# Binder design against UPF0235 protein A2Z48_08370

The target is the bacterial UPF0235 protein A2Z48_08370.

Target sequence: MLHVEMGTVTVRVVPRAGRTVVEAGPNGIQVRVRAAPEGGRATEEARRAIASTLGVAPSAVRLVRGATARIKVFAIDGLTADDLRVRLGGT

Starting binder: ENEEEYFGEEGESEEDRVEMEIFRQIQFLINSRKDADAVMKGMEKLKEILKNKKVSKKMLEVILESLKDIPGEASRAMREFVEEKLKELQ

In silico complex, binder last:
């Protein structure tokens, strides 16, 4: 299928936040999560928040590359890079 | 100390500060990817950061992965530069 190409999004994860939210702003795309950055919990919450915001199943969002800090790259099955820009902060 | 929102993590270590600066530059490049002039200028700024600051192997891998979605010669040249730096750390 011509639409199987996988786009990625680079985000900054902000743990221990009061709300779970995906934000596009002047500092780029941030994912605020309630979880502490322990045991993969913040990463998992970020993955689910990204999936929800993009309107895709959680299984379609995978961590491809994670720095030891808060910056992570997620791949999203079935969406191009252009699709991701439109859905995450094209407005 | 105040009970303000804890976003002072940028100032807690030089590594955190550098990673934030790199993240901002990556986002600029992604948002400007169809403007060849802006991409060229943004890649030069990213290169300057990588030449002047200590950057972890894991952060270099994030940079390399993030740049794959940015087309053009400047992106390719930058990816080659990052790959060379990764080899220096092996």
């Amino acid at each position: 299928m011509l639409h199987v190409e996988m786009g990625t999004v680079t985000v900054r994860v902000v743990p221990r936040a009061g709300r779970t939210v995906v934000e596009a702003g002047p500092n780029g795309i941030q994912v605020r999560v309630r979880a502490a950055p322990e045991g993969g919990r913040a990463t998992e919450e970020a993955r689910r928040a990204i999936a929800s915001t993009l309107g895709v199943a959680p299984s379609a969002v995978r961590l491809v590359r994670g720095a030891t800090a808060r910056i992570k790259v997620f791949a999203i099955d079935g969406l191009t890079a252009d699709d991701l820009r439109v859905r995450l902060g094209g407005t | 100390e105040n009970e303000e929102e804890y976003f002072g993590e940028e100032g807690e270590s030089e590594e955190d500060r550098v990673e934030m600066e790199i993240f901002r530059q990556i986002q600029f490049l992604i948002n400007s990817r169809k403007d060849a002039d802006a991409v060229m200028k943004g890649m030069e700024k990213l290169k300057e950061i990588l030449k002047n600051k200590k950057v972890s192997k894991k952060m270099l891998e994030v940079i390399l992965e993030s740049l794959k979605d940015i087309p053009g010669e400047a992106s390719r040249a930058m990816r080659e530069f990052v790959e060379e730096k990764l080899k220096e750390l092996q």

Every structure and outcome here comes from computation rather than measurement.

## Step 1: E5K

Binder Glu5 lies in a loop, with no steady target contact. Variant E5K has lower predicted affinity than the starting design, which remains the template, meaning the best design so far. The variant cannot be placed confidently, so contacts offer no explanation.

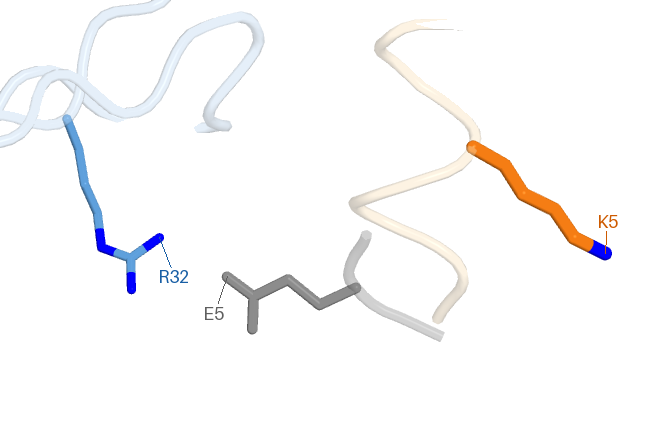
E5K overlaid on the template's pose near target Arg32, with the old side chain gray, the new one orange and target residues blue. Here and below, any dashes link polar atoms that lie close in one sampled model; some don't hold up in repeat predictions, and the text doesn't count them.

## Step 2: I30E/R33P

Binder Ile30, in helix 1, grazes target Arg85. Binder Arg33, in a loop, forms a salt bridge with target Asp82 and rests against Arg85 despite their like charges. The predicted binding verdict on I30E/R33P is strongly unfavorable, and the template stays. No reliable pose emerges. Proline cannot keep the salt bridge and restricts the backbone, but either replacement could be responsible.

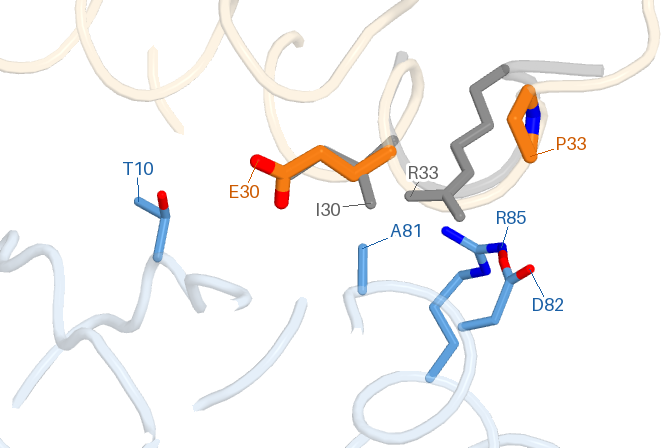
I30E/R33P overlaid on the template's pose, with target Thr10, Ala81, Asp82 and Arg85.

## Step 3: E19L/Q27Y

In binder helix 1, Glu19 brushes target Ile71, while Gln27 hydrogen-bonds to the backbone of target Thr10 and lies against Gly28. The complex bearing E19L/Q27Y is predicted to be far looser, so the pair is dropped. Its pose is uncertain. Tyrosine may be too bulky so near the target backbone, though its effect is not isolated.

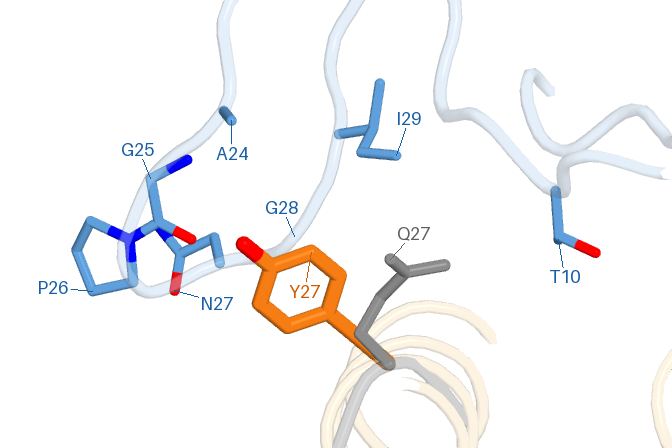
Q27Y overlaid on the template's pose, with target Thr10 and Ala24 through Ile29.

## Step 4: E5D/E19R

Binder Glu5 has no steady partner, and Glu19 only skims target Ile71. Under E5D/E19R, the interface is expected to become much weaker, and neither replacement is kept. There is no dependable pose, but a new arginine might be repelled by nearby target Arg12 and Arg70.

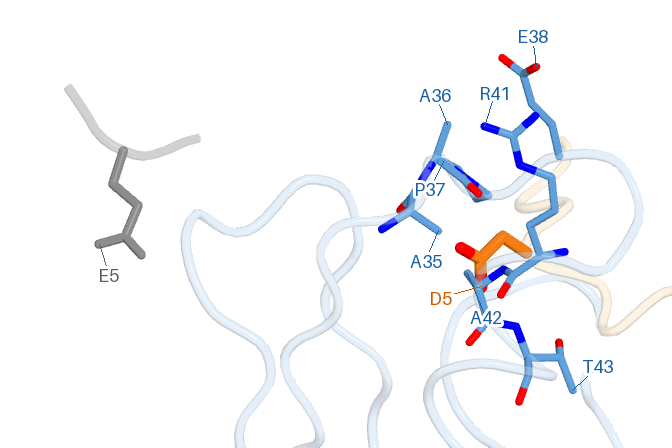
E5D overlaid on the template's pose, with target Ala35 through Glu38 and Arg41 through Thr43.

## Step 5: G11S/D69N

Binder Gly11 is a loop residue without lasting contacts; Asp69, in helix 3, hydrogen-bonds to both backbone and side chain of target Thr8. Variant G11S/D69N has higher predicted affinity and becomes the template.

Ser11 finds no partner, and Asn69 keeps only the side-chain bond. Elsewhere, binder Val62 gains contact with target Ile71, while binder Glu61 loses its packing against target Arg65. These mixed changes do not clearly explain the gain.

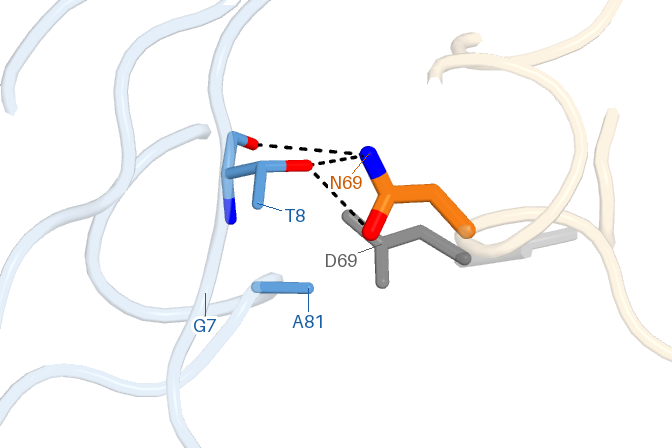
D69N beside target Gly7, Thr8 and Ala81.

## Step 6: Y6M/F7H

In the binder's opening loop, Tyr6 grazes target Pro37 and Thr68. Binder Phe7 nestles among target residues including Val13, Pro15, Pro37 and Arg70, and its backbone hydrogen-bonds to Arg70. For Y6M/F7H, the computed binding verdict is neutral, and the template is retained.

Neither new residue holds a contact, the pose shifts, and binder Glu5 loses the bonds to target Gly40 and Thr43 that it makes in this template. The loop's contacts therefore seem to contribute little.

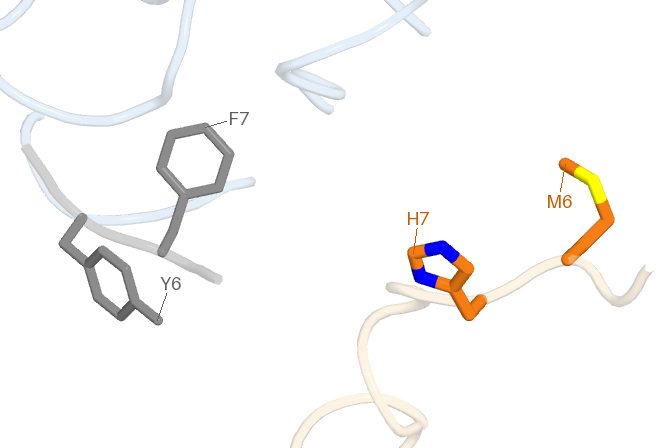
Y6M/F7H, with the old binder overlaid on the new pose.

## Step 7: K58E

Binder Lys58, in helix 3, touches and hydrogen-bonds to target Thr68. The complex bearing K58E is predicted to be tighter, and the replacement joins the template. Glu58 fits against target Gly66 and Thr68 and hydrogen-bonds to the backbone of Ala67 and Thr68. Unlike lysine, a carboxylate can accept bonds from backbone NH groups, which probably suits this target loop.

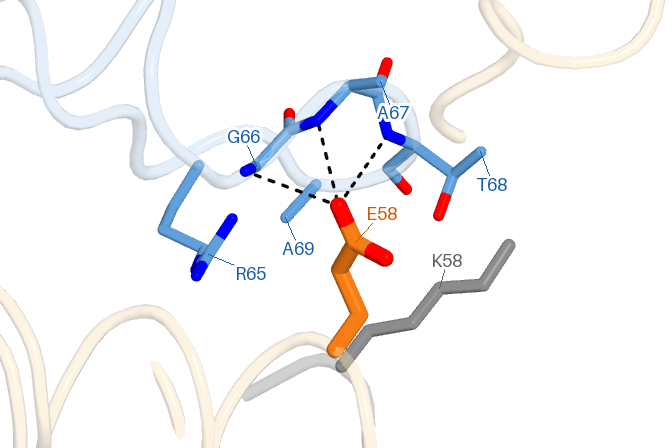
K58E beside target Arg65 through Ala69.

## Step 8: E19F/E61D

Binder Glu19 lightly touches target Ile71, and binder Glu61, in helix 3, just reaches target Arg65. Under E19F/E61D, the modelled interface becomes much weaker, so the template stands. No trustworthy pose results. Every pair that removes Glu19 has now fared badly, suggesting that its charge matters, although the accompanying replacements cloud that inference.

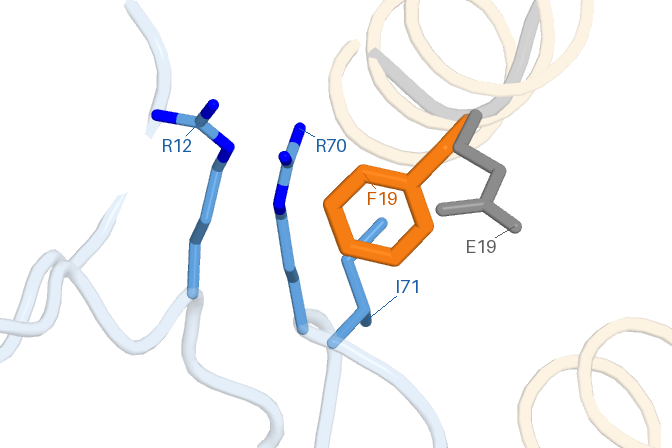
E19F overlaid on the template's pose, with target Arg12, Arg70 and Ile71.

## Step 9: E10Q

Binder Glu10, in the opening loop, makes glancing contact with target Arg70. Variant E10Q has predicted affinity similar to the template's and is not adopted. Gln10 leans on target Arg12 and Arg70 and hydrogen-bonds to the latter, while binder Phe7 loses contact with target Ala69. The new bond may merely offset the loss of charge attraction.

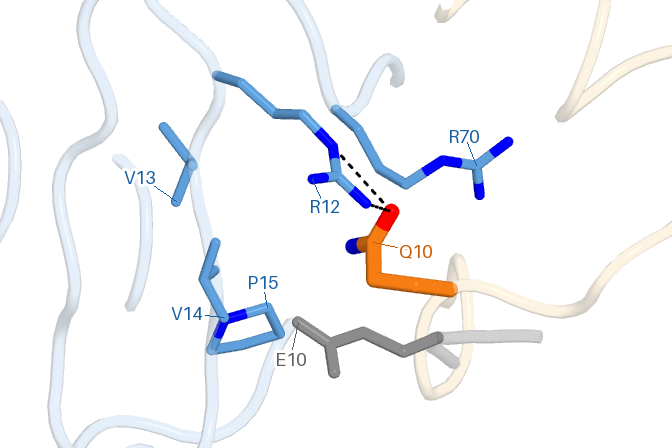
E10Q beside target Arg12 through Pro15 and Arg70.

## Step 10: K68R

Binder Lys68 sits in helix 3 without a regular target partner. Looking at K68R, the predicted binding verdict is neutral, and lysine stays. Arg68 keeps the charge and likewise finds no partner. Binder Asn69 loses its hydrogen bond to target Thr8, hinting that this bond is dispensable.

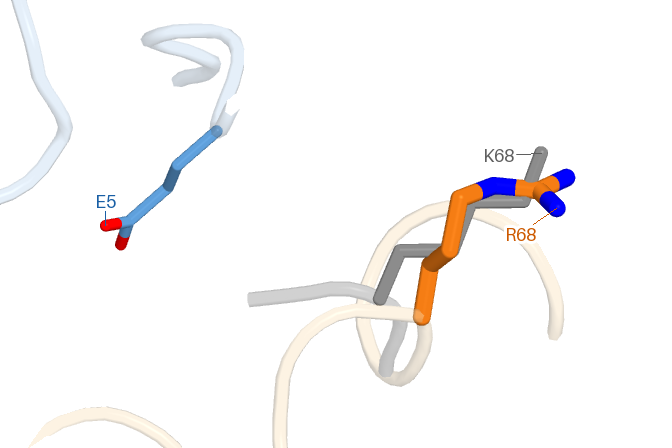
K68R near target Glu5.

## Step 11: V62I

In the current template, binder Val62 in helix 3 rests against target Arg65. The complex bearing V62I is expected to be tighter, and this variant becomes the template. Ile62 reaches target Gly66 and Ile71 as well as Arg65. Its extra carbon probably fills space that valine leaves open.

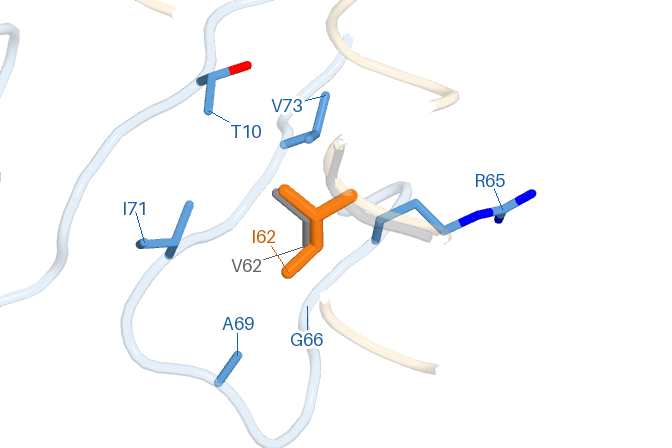
V62I among target Thr10, Arg65, Gly66, Ala69, Ile71 and Val73.

## Step 12: M20D/Q27N

In binder helix 1, Met20 lies against target Arg12, while Gln27 bonds to the backbone of target Thr10 and touches Gly28. Under M20D/Q27N, the interface is predicted to become stronger, and both replacements carry forward.

Asp20 forms a salt bridge with target Arg12. Binder Asn27 hydrogen-bonds to the backbone of the target's own Asn27, touching that residue and Gly28. Binder Glu5 loses contacts with target Gly39, Gly40 and Thr43. Charge pairing plausibly helps, but so might the shorter amide, and neither is tested alone.

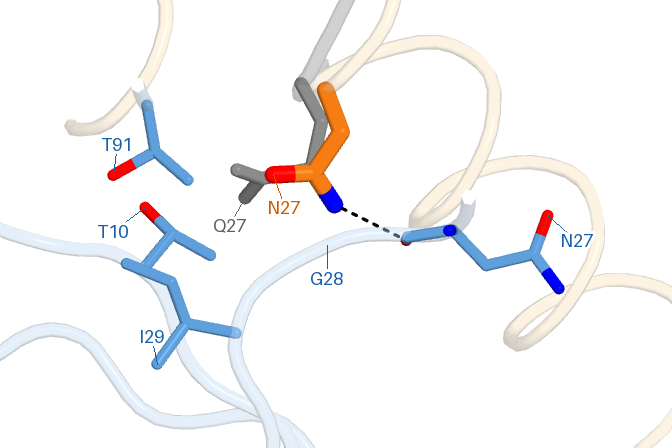
Q27N beside target Thr10, Asn27, Gly28, Ile29 and Thr91.

## Step 13: E19L

Binder Glu19 still only brushes target Ile71. Variant E19L has lower predicted affinity than the template and is set aside. Leu19 settles against target Arg70, and the pose shifts. This single replacement shows that a position with little direct contact can matter. Attraction between glutamate and nearby target arginines would fit the results with leucine, phenylalanine and arginine alike.

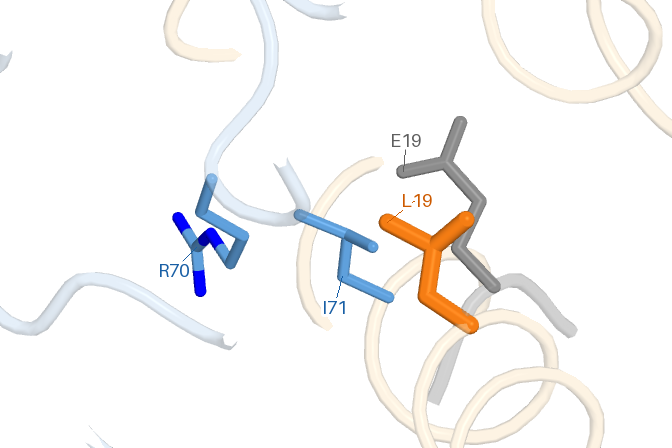
E19L beside target Arg70 and Ile71.

## Step 14: E10G

Binder Glu10 has no persistent target contact in this template. For E10G, the computed binding verdict is neutral, leaving the template unchanged. Gly10 skims target Arg12 and Arg70, binder Phe7 gains contact with target Pro15, and the backbone of binder Asp16 bonds to target Arg70. As with glutamine, the position appears tolerant.

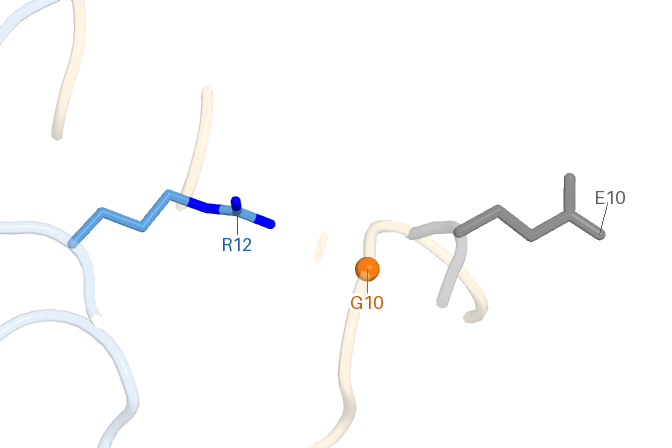
E10G near target Arg12.

## Step 15: E58D

Binder Glu58 lies against target Gly66 and Thr68, bonding to the backbone of Ala67 and Thr68 and to the Thr68 side chain. The complex bearing E58D is predicted to be looser, so glutamate stays. Asp58 scarcely reaches Thr68, and the pose shifts, with binder Phe7 now touching target Pro15. Since the charge is unchanged, the likely cause is a side chain too short to make those bonds.

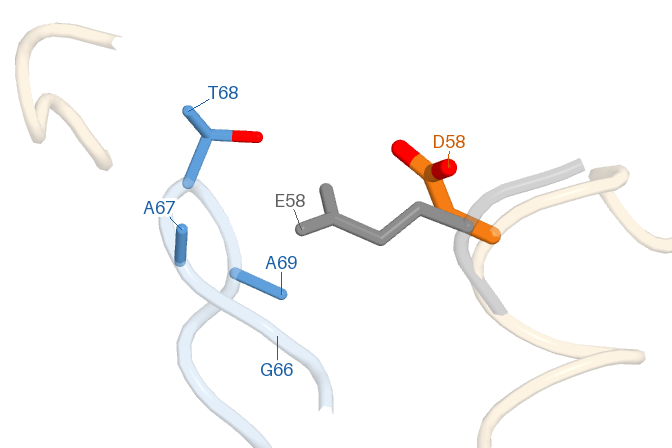
E58D beside target Gly66 through Ala69.

## Step 16: E9G

Binder Glu9, in the opening loop, has no stable target contact. Under E9G, the modelled interface becomes neither stronger nor weaker, and the template is kept. Gly9 also lacks a partner. The pose shifts, with binder Glu5 bonding to target Thr43 and binder Phe7 meeting target Pro15, again suggesting that this loop's contacts count for little.

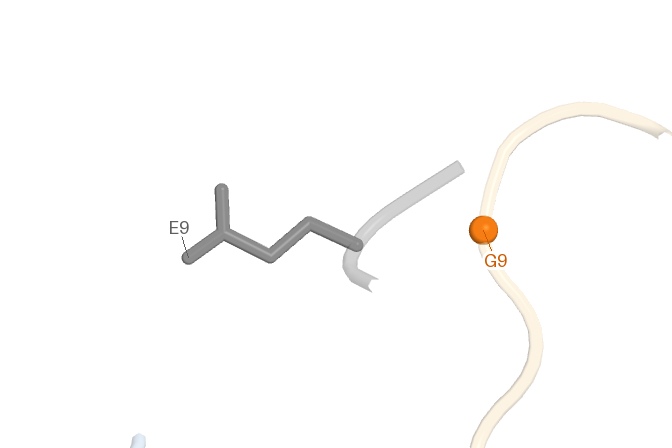
E9G, with no target residue close enough to be drawn.

## The final design and what the target favors

The best design carries G11S/M20D/Q27N/K58E/V62I/D69N. It is predicted to bind far better than the start, with a confidently modelled interface.

Final binder: ENEEEYFGEESESEEDRVEDEIFRQINFLINSRKDADAVMKGMEKLKEILKNKKVSKEMLEIILESLKNIPGEASRAMREFVEEKLKELQ

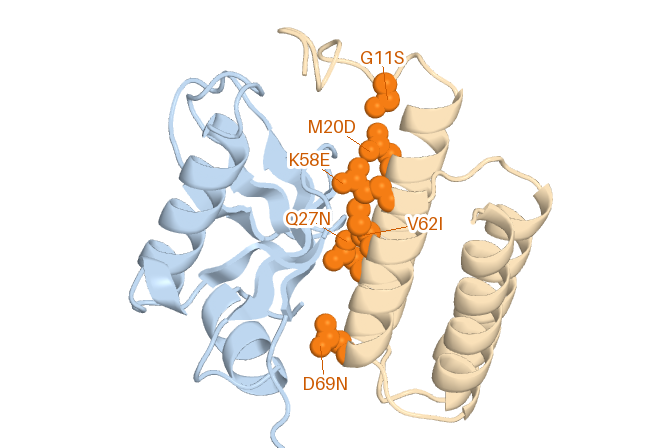
The final complex, with the target pale blue, the binder pale orange and side chains that differ from the start as orange spheres.

The predictions favor an interface carried by binder helices 1 and 3. On helix 1, they favor acids near target arginines: Asp16 pairs with Arg70, Asp20 pairs with Arg12, and Glu19 is worth keeping. Binder Phe23, never varied, covers target Thr10, Val11, Arg12, Gly28 and Ile71, while a small amide at binder position 27 bonds to the target backbone.

On helix 3, the clearest preferences are glutamate at 58, long enough to reach the backbone of target Ala67 and Thr68, and isoleucine at 62, beside target Ile71 and Val73. Binder Met59 and Glu65 add packing, while Ser66 and Asn69 hydrogen-bond to target Thr10 and Thr8, respectively.

In the binder, the predictions disfavor lysine or aspartate at 58, hydrophobic or positive residues at 19, and lysine at 5. I30E/R33P, Q27Y, E5D and E61D also warrant caution, though, like E19R and E19F, they appear only in pairs. Extra contacts from the binder's opening loop bring no clear predicted benefit.